The target is an autotransporter domain-containing protein from an uncultured Gammaproteobacteria bacterium.

Target sequence: MQKGKFDLSPYARYDISHIKMKATDTLTNSESSTDEALAIGADFNYISDYKGGELTRFVNLEYKSDIRRDGTDYISKNAEQEVTMKLGMDYQVKDTSISVNYERVQATNNKAHSNGIEGSLRWKF

Starting binder sequence: SLIIILSFEITYRSKNGTSTTLAIIITLNEGEVSLSYRFRYDDDDDDDDDDDEIFERIRLRFYLYLQ

The predicted pose of the binder on its target:
Amino acid sequence: MQKGKFDLSPYARYDISHIKMKATDTLTNSESSTDEALAIGADFNYISDYKGGELTRFVNLEYKSDIRRDGTDYISKNAEQEVTMKLGMDYQVKDTSISVNYERVQATNNKAHSNGIEGSLRWKF
Amino acid sequence: SLIIILSFEITYRSKNGTSTTLAIIITLNEGEVSLSYRFRYDDDDDDDDDDDEIFERIRLRFYLYLQ
Repeated sequence: MQKGKFDLSPYARYDISHIKMKATDTLTNSESSTDEALAIGADFNYISDYKGGELTRFVNLEYKSDIRRDGTDYISKNAEQEVTMKLGMDYQVKDTSISVNYERVQATNNKAHSNGIEGSLRWKF
Repeated sequence: SLIIILSFEITYRSKNGTSTTLAIIITLNEGEVSLSYRFRYDDDDDDDDDDDEIFERIRLRFYLYLQ
């Protein structure tokens, strides 16, 4: 049985989003807004060898709080604060890795949530 | 260190308060590049008296990380 290593990676993140929306009304061409948010979180990684590559199983926990919300409130019910959990794995051989994760986003006001799946390819140079 | 993440998202919202998002995400870090695809399903957790319908939403995101 191979032994793995634990790694804890805390972070902070500043998000800027520019959003364009189309409504069904013919008088509305496009509405745009800029949203800003701050997030803090951590990645919890368990890194081990598997069949000649590096297998990392990870958990992410993140808290994000909006700083500014313009023009999008009528379609977003979880806009003020959100908690995110991700569960996933990454497999790296040489300079290339592939990963998949599941994510759950929960608005802290309990008005909305999301579930998602993400796949990624990564190259080192 | 600085990590630059650019994402492009398209969201379709149905009138029952659910939505589906597809995103393409490009991450640039020193000596690395990644390309990600994300599928996300959003759902309302409470009742409200408005049913909204939106044809599409396009979002561009830029992220700055500190580690």

All structures and outcomes here are computed rather than measured, with each verdict resting on a score for a modelled interface.

## Asp46Glu

Binder Asp46 rests against target Lys111. Does lengthening it with Asp46Glu matter?

Prediction: The score is essentially unchanged, so the starting design remains the parent sequence. Glu46 meets the same lysine with the same negative charge, and the extra reach appears to add nothing.

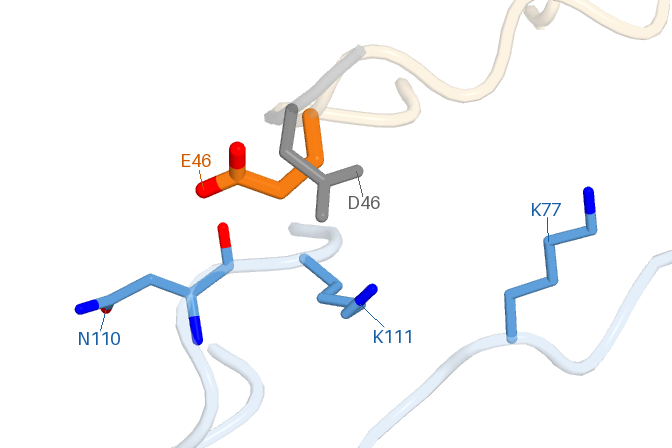
Asp46Glu near target Lys77, Asn110 and Lys111, with the old side chain gray, the new one orange and target residues blue. Throughout, dashed lines are the polar contacts of just the one model drawn; a bond that most other predictions lack is treated as absent in the text.

## Tyr37Ile and Phe39Tyr

Binder Tyr37 and Phe39 form backbone hydrogen bonds with target Gly119 and Ile117, respectively. What comes of Tyr37Ile with Phe39Tyr?

Prediction: This variant is superior by the score, and both edits enter the parent sequence. Both backbone pairings persist, so the contacts leave the gain unexplained. Isoleucine's preference for strands may help, but neither edit is tested alone.

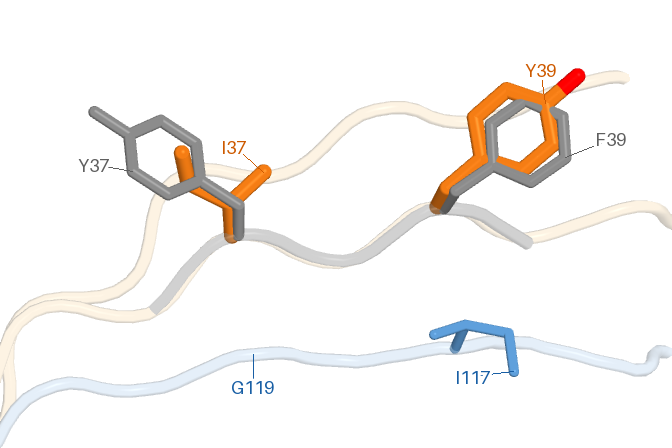
Tyr37Ile and Phe39Tyr with target Ile117 and Gly119.

## Ser34Val and Asp43Thr

Binder Ser34 touches target Arg122, while binder Asp43 lies against target His113 and pairs with its backbone. How do Ser34Val and Asp43Thr fare?

Prediction: They score level with the parent sequence and are set aside. The new residues keep those contacts, suggesting that the acid at position 43 is dispensable.

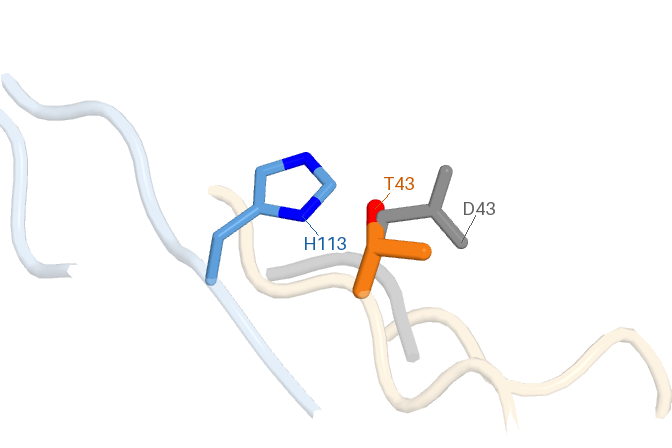
Asp43Thr beside target His113.

## Val33Ile

Binder Val33 pairs with the backbone of target Trp123 and touches target Phe125. What does Val33Ile do?

Prediction: It makes no clear difference and is not kept. Isoleucine has the same partners, and its extra carbon apparently finds little more to cover.

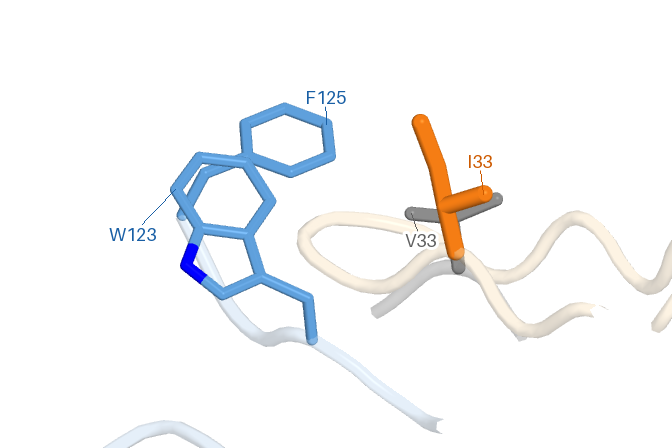
Val33Ile with target Trp123 and Phe125.

## Tyr41Ile

Binder Tyr41 bonds backbone to backbone with target Asn115. What happens when Tyr41Ile removes its ring?

Prediction: The score holds steady, and the parent sequence stays. Ile41 preserves the pairing, so another strand-friendly residue seems able to stand in for tyrosine.

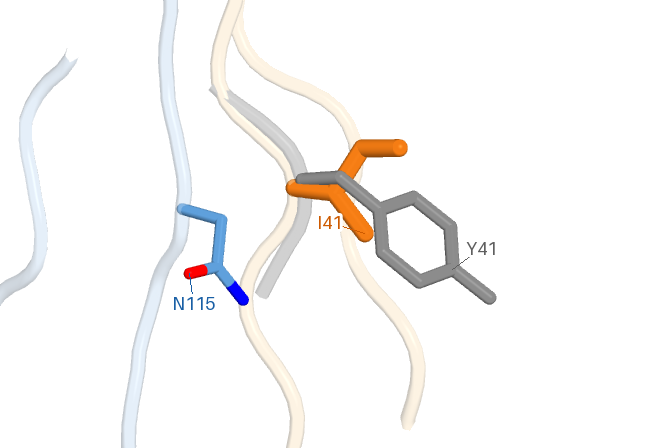
Tyr41Ile beside target Asn115.

## Gln67Ile

The binder's terminal Gln67 only grazes target Ser9 and Pro10. Does Gln67Ile change the picture?

Prediction: The variant ties with the parent sequence and is dropped. Ile67 settles against target Pro10, a reasonable nonpolar match, but perhaps too peripheral to matter.

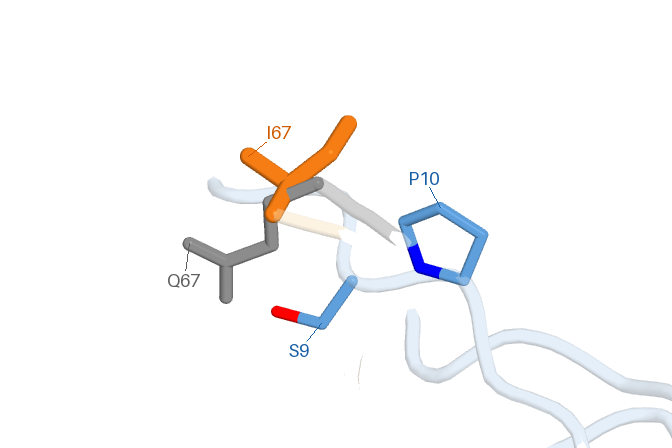
Gln67Ile with target Ser9 and Pro10.

## Arg57Asn and Arg59Val

Binder Arg57 lies over target Ser17 and Ile19. Binder Arg59 hydrogen-bonds to that serine, close to the like charge of target Lys64. What follows from Arg57Asn with Arg59Val?

Prediction: The result is a draw, and both arginines stay. Neither replacement keeps a stable target contact; relief from charge repulsion may offset what is lost.

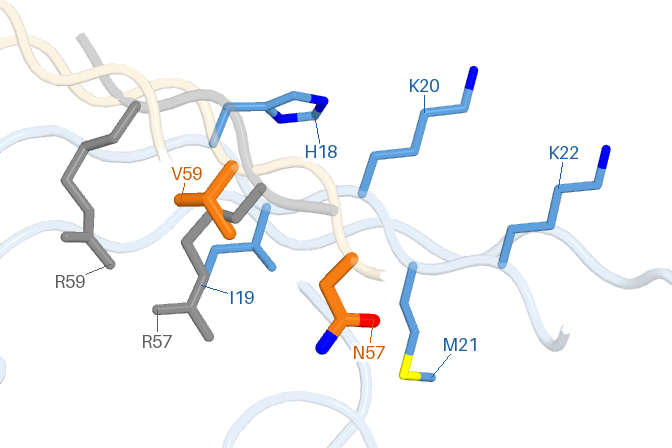
Arg57Asn and Arg59Val near target His18 through Lys22, with the old binder overlaid on the new pose.

## Arg13Leu

Binder Arg13 has no persistent contact with the target in the parent sequence. Does Arg13Leu register?

Prediction: The variant is inferior by the score, so arginine is retained. Leu13 merely brushes target Lys77, which does not account for the decline. An effect on the binder's own fold is possible.

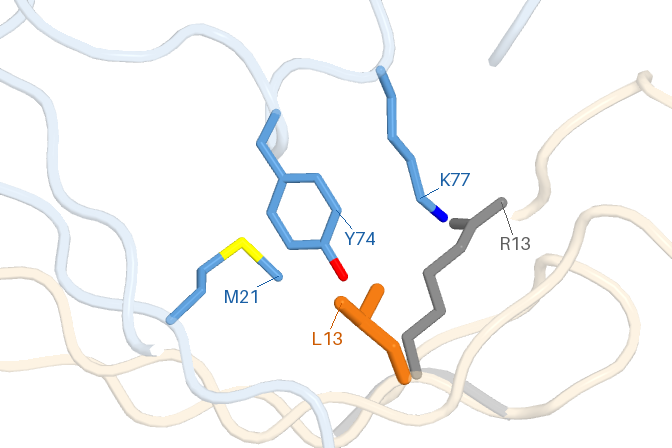
Arg13Leu with target Met21, Tyr74 and Lys77.

## Ile54Met

Binder Ile54 pairs with the backbone of target Lys22. How does the more flexible Ile54Met compare?

Prediction: It scores about the same and is not adopted. Met54 bonds to target Thr24 and touches target Asp25, while binder Glu56 takes over the lysine pairing. This strand seems to have alternative alignments of similar merit.

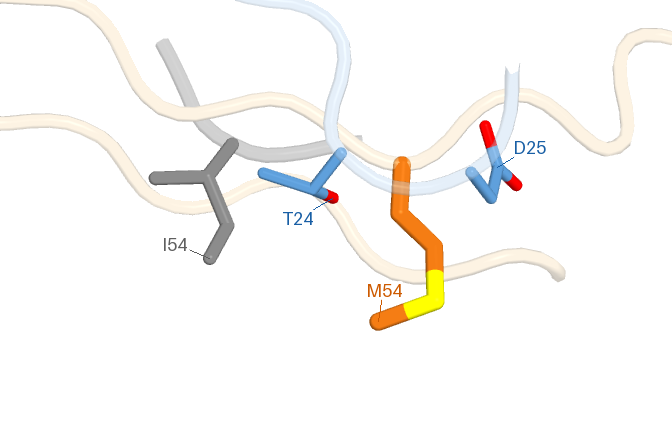
Ile54Met near target Thr24 and Asp25, with the old binder overlaid on the new pose.

## Asp49Glu and Phe62Tyr

Binder Asp49, in a loop, skims target Tyr74 and Lys77, and binder Phe62 pairs with the backbone of target Tyr14. What do Asp49Glu and Phe62Tyr bring?

Prediction: No real change results, and neither is carried forward. Glu49 has no lasting target contact, while Tyr62 pairs with target Ile16, apparently trading one backbone partner for an equivalent one.

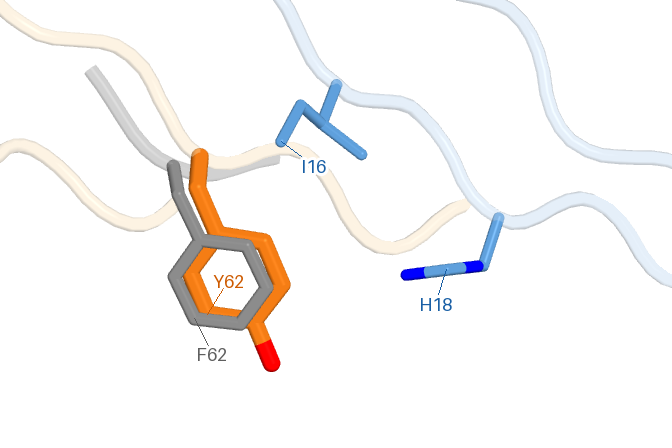
Phe62Tyr near target Ile16 and His18, with the old binder superimposed on the new pose.

## Phe55Tyr and Arg61Gln

Binder Phe55 touches target Met21. Binder Arg61 forms a salt bridge with target Asp15, near the target's positive Arg13 and Lys64. How does Phe55Tyr with Arg61Gln perform?

Prediction: The pair is on a par with the parent sequence, which stands. Tyr55 reaches target Met21, Tyr74 and Ile75, and Gln61 meets target Ser17. Attraction and repulsion disappear together at position 61 and may roughly cancel.

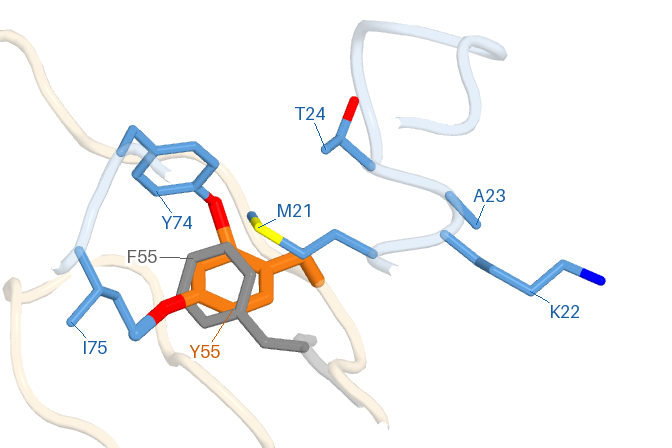
Phe55Tyr near target Met21, Tyr74 and Ile75, with the old binder overlaid on the new pose.

## Ser34Pro

Binder Ser34 sits against target Arg122, in the loop just before an interface strand. What is the effect of Ser34Pro?

Prediction: By the score it is superior, and it joins the parent sequence. Pro34 still touches that arginine, but the pose shifts. Binder Leu35 replaces Val33 as the backbone partner of target Trp123, and binder Ile37 now pairs with target Leu121. Proline restricts the backbone and lacks an amide hydrogen, so it may favor this new strand alignment in a way the earlier valine does not.

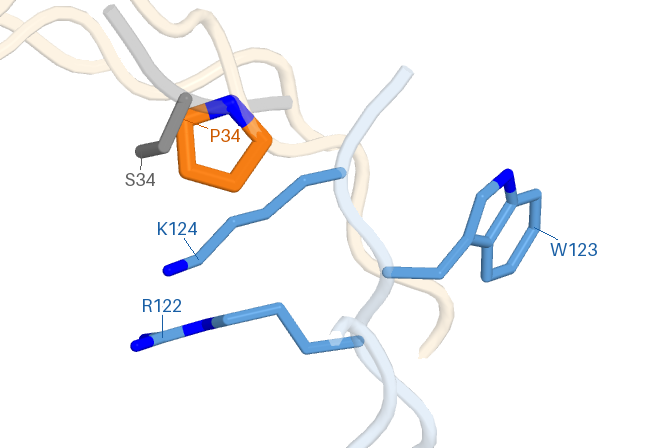
Ser34Pro near target Arg122, Trp123 and Lys124, with the old binder superimposed on the new pose.

## Phe55Met and Ile58Gly

Binder Phe55 now covers target Ile19 and Met21, and binder Ile58 pairs with the backbone of target His18. Where do Phe55Met and Ile58Gly lead?

Prediction: The score barely moves, and the edits are left behind. Methionine covers the same nonpolar patch and glycine keeps the backbone bond, which probably explains the tolerance.

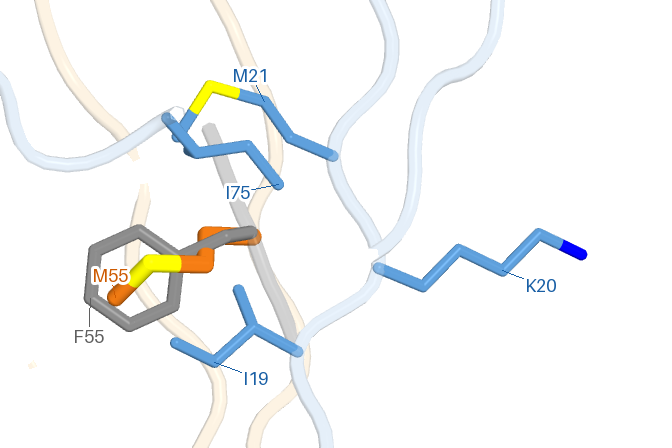
Phe55Met with target Ile19, Lys20, Met21 and Ile75.

## Glu56Tyr

Binder Glu56 bonds through its backbone to target Lys20. What happens when Glu56Tyr exchanges the acid for an aromatic ring?

Prediction: The variant proves superior by the score and becomes the parent sequence. Tyr56 makes the same backbone bond, so direct contacts offer no explanation. Tyrosine favors strands more than glutamate does and may steady this edge of the binder.

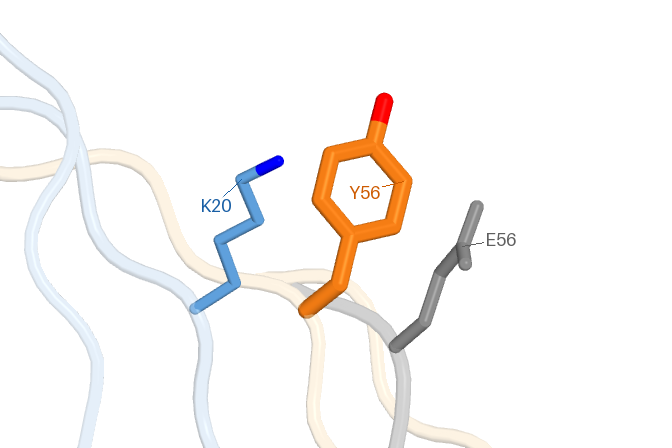
Glu56Tyr beside target Lys20.

## Arg59Thr

Binder Arg59 lies across target Asp15 and Ser17, with target Lys64 nearby. How does Arg59Thr fare?

Prediction: It is inferior by the score and is discarded. Thr59 touches both the aspartate and the serine, hydrogen-bonding to the latter. Losing positive charge beside target Asp15 may be the cost. That would fit the earlier neutral variant containing Arg59Val, made when Arg59 did not rest on this aspartate.

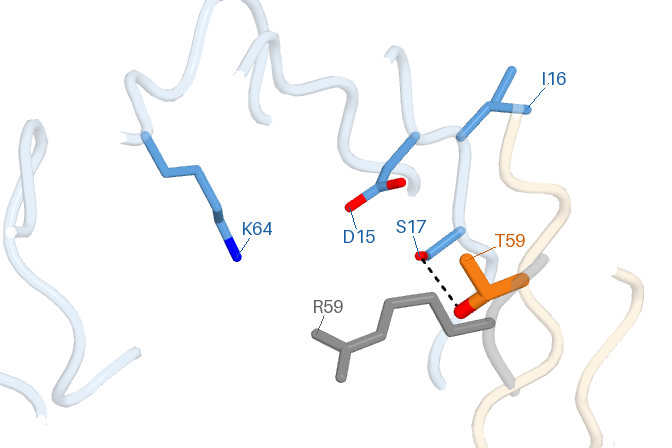
Arg59Thr with target Asp15, Ile16, Ser17 and Lys64.

## Tyr41Asn

Binder Tyr41 now pairs with the backbone of target Ile117. What does the small, polar replacement Tyr41Asn do?

Prediction: The score marks it as far inferior, so tyrosine stays. Asn41 pairs with target Asn115, and binder Val33 reclaims target Trp123, restoring the older alignment. Asparagine is a poorer strand former than tyrosine or the previously tolerated isoleucine, which may let the strand slip.

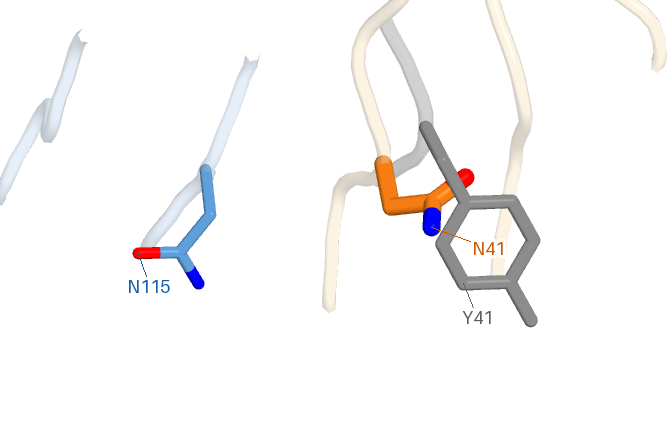
Tyr41Asn near target Asn115, with the old binder overlaid on the new pose.

## Ile54Val and Tyr65Glu

Binder Ile54 pairs with target Lys22 and touches target Thr24. Binder Tyr65 rests on target Ser9 and Tyr11 and hydrogen-bonds to target Asp43. What results from Ile54Val with Tyr65Glu?

Prediction: This variant is far inferior by the score and is rejected. Val54 keeps only the backbone bond, Glu65 hardly reaches target Pro10 and Tyr11, and binder Val33 again pairs with target Trp123. Replacing a well-seated ring with an acid near target Asp43 is a plausible cause, though the edits cannot be separated.

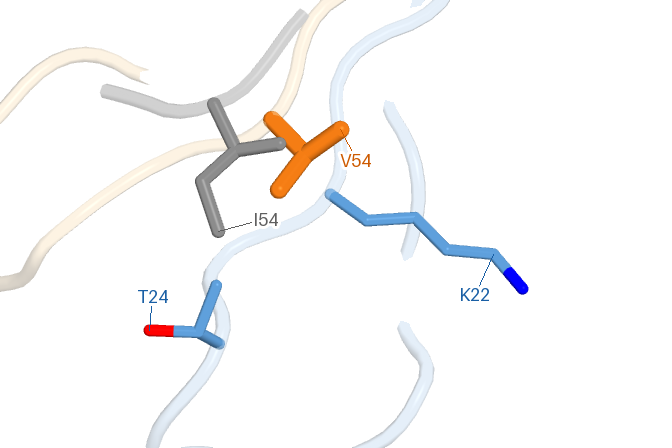
Ile54Val with target Lys22 and Thr24.

## Ile58Lys and Arg59Thr

Binder Ile58 pairs with target His18, and binder Arg59 contacts target Asp15 and Ser17. What if Ile58Lys accompanies Arg59Thr?

Prediction: The combination scores as inferior, leaving the parent sequence in place. Lys58 retains the backbone bond, while Thr59 touches the aspartate and bonds to the serine. Neighboring strand side chains point to opposite faces, so the lysine probably cannot replace the lost arginine.

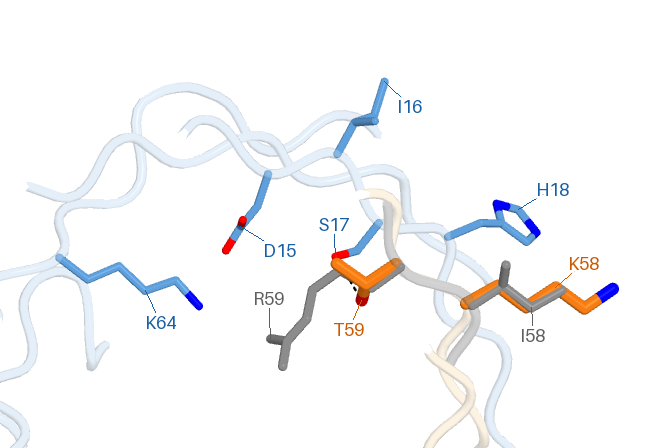
Ile58Lys and Arg59Thr with target Asp15 through His18 and Lys64.

## Phe55Tyr

Binder Phe55 sits on target Ile19 and Met21. What does Phe55Tyr do on its own?

Prediction: It comes out inferior by the score and is not retained. Tyr55 touches the same residues, so its hydroxyl may be poorly suited to this nonpolar patch. In the earlier neutral variant, tyrosine had different surroundings and came with Arg61Gln.

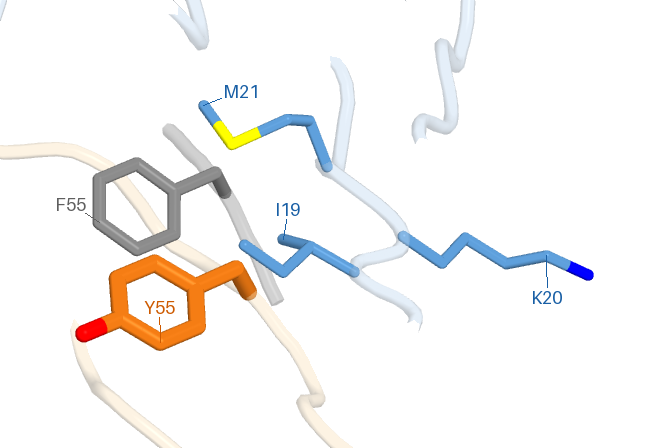
Phe55Tyr with target Ile19, Lys20 and Met21.

## What does this target want from a binder?

The best design carries Ser34Pro, Tyr37Ile, Phe39Tyr and Glu56Tyr. It is far superior to the start by the score, and its interface is predicted with confidence.

Final binder sequence: SLIIILSFEITYRSKNGTSTTLAIIITLNEGEVPLSIRYRYDDDDDDDDDDDEIFYRIRLRFYLYLQ

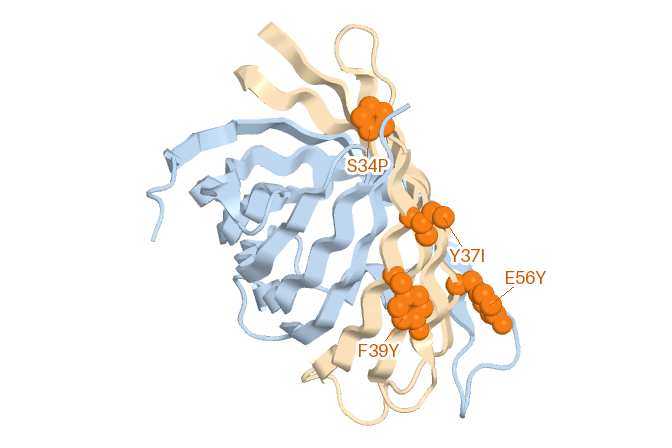
The final complex, with the target pale blue, the binder pale orange and side chains that differ from the start as orange spheres.

The predictions favor a binder that pairs with two target strands through the backbone. The binder's odd positions from 35 to 47 run along target Trp123 to Lys111, and its even positions from 54 to 66 run along target Lys22 to Pro10. Shaping these strands appears to matter more than adding contacts. The favored binder residues are proline at 34, isoleucine at 37 together with tyrosine at 39, and strand formers such as tyrosine at 41 and 56.

Among side chains that meet the target, the predictions favor a nonpolar residue at binder position 55 over target Ile19 and Met21, arginine at 59 beside target Asp15, and probably tyrosine at 65 against target Tyr11. Binder Arg38 and Arg40 form modelled salt bridges with target Glu118, though no variant tests them.

The edits to avoid in the final pose are Tyr41Asn and the combination of Ile54Val with Tyr65Glu, followed by Arg59Thr and Phe55Tyr. Arg13Leu is also disfavored in an earlier parent sequence, a reminder that a binder residue with little target contact can still affect the prediction.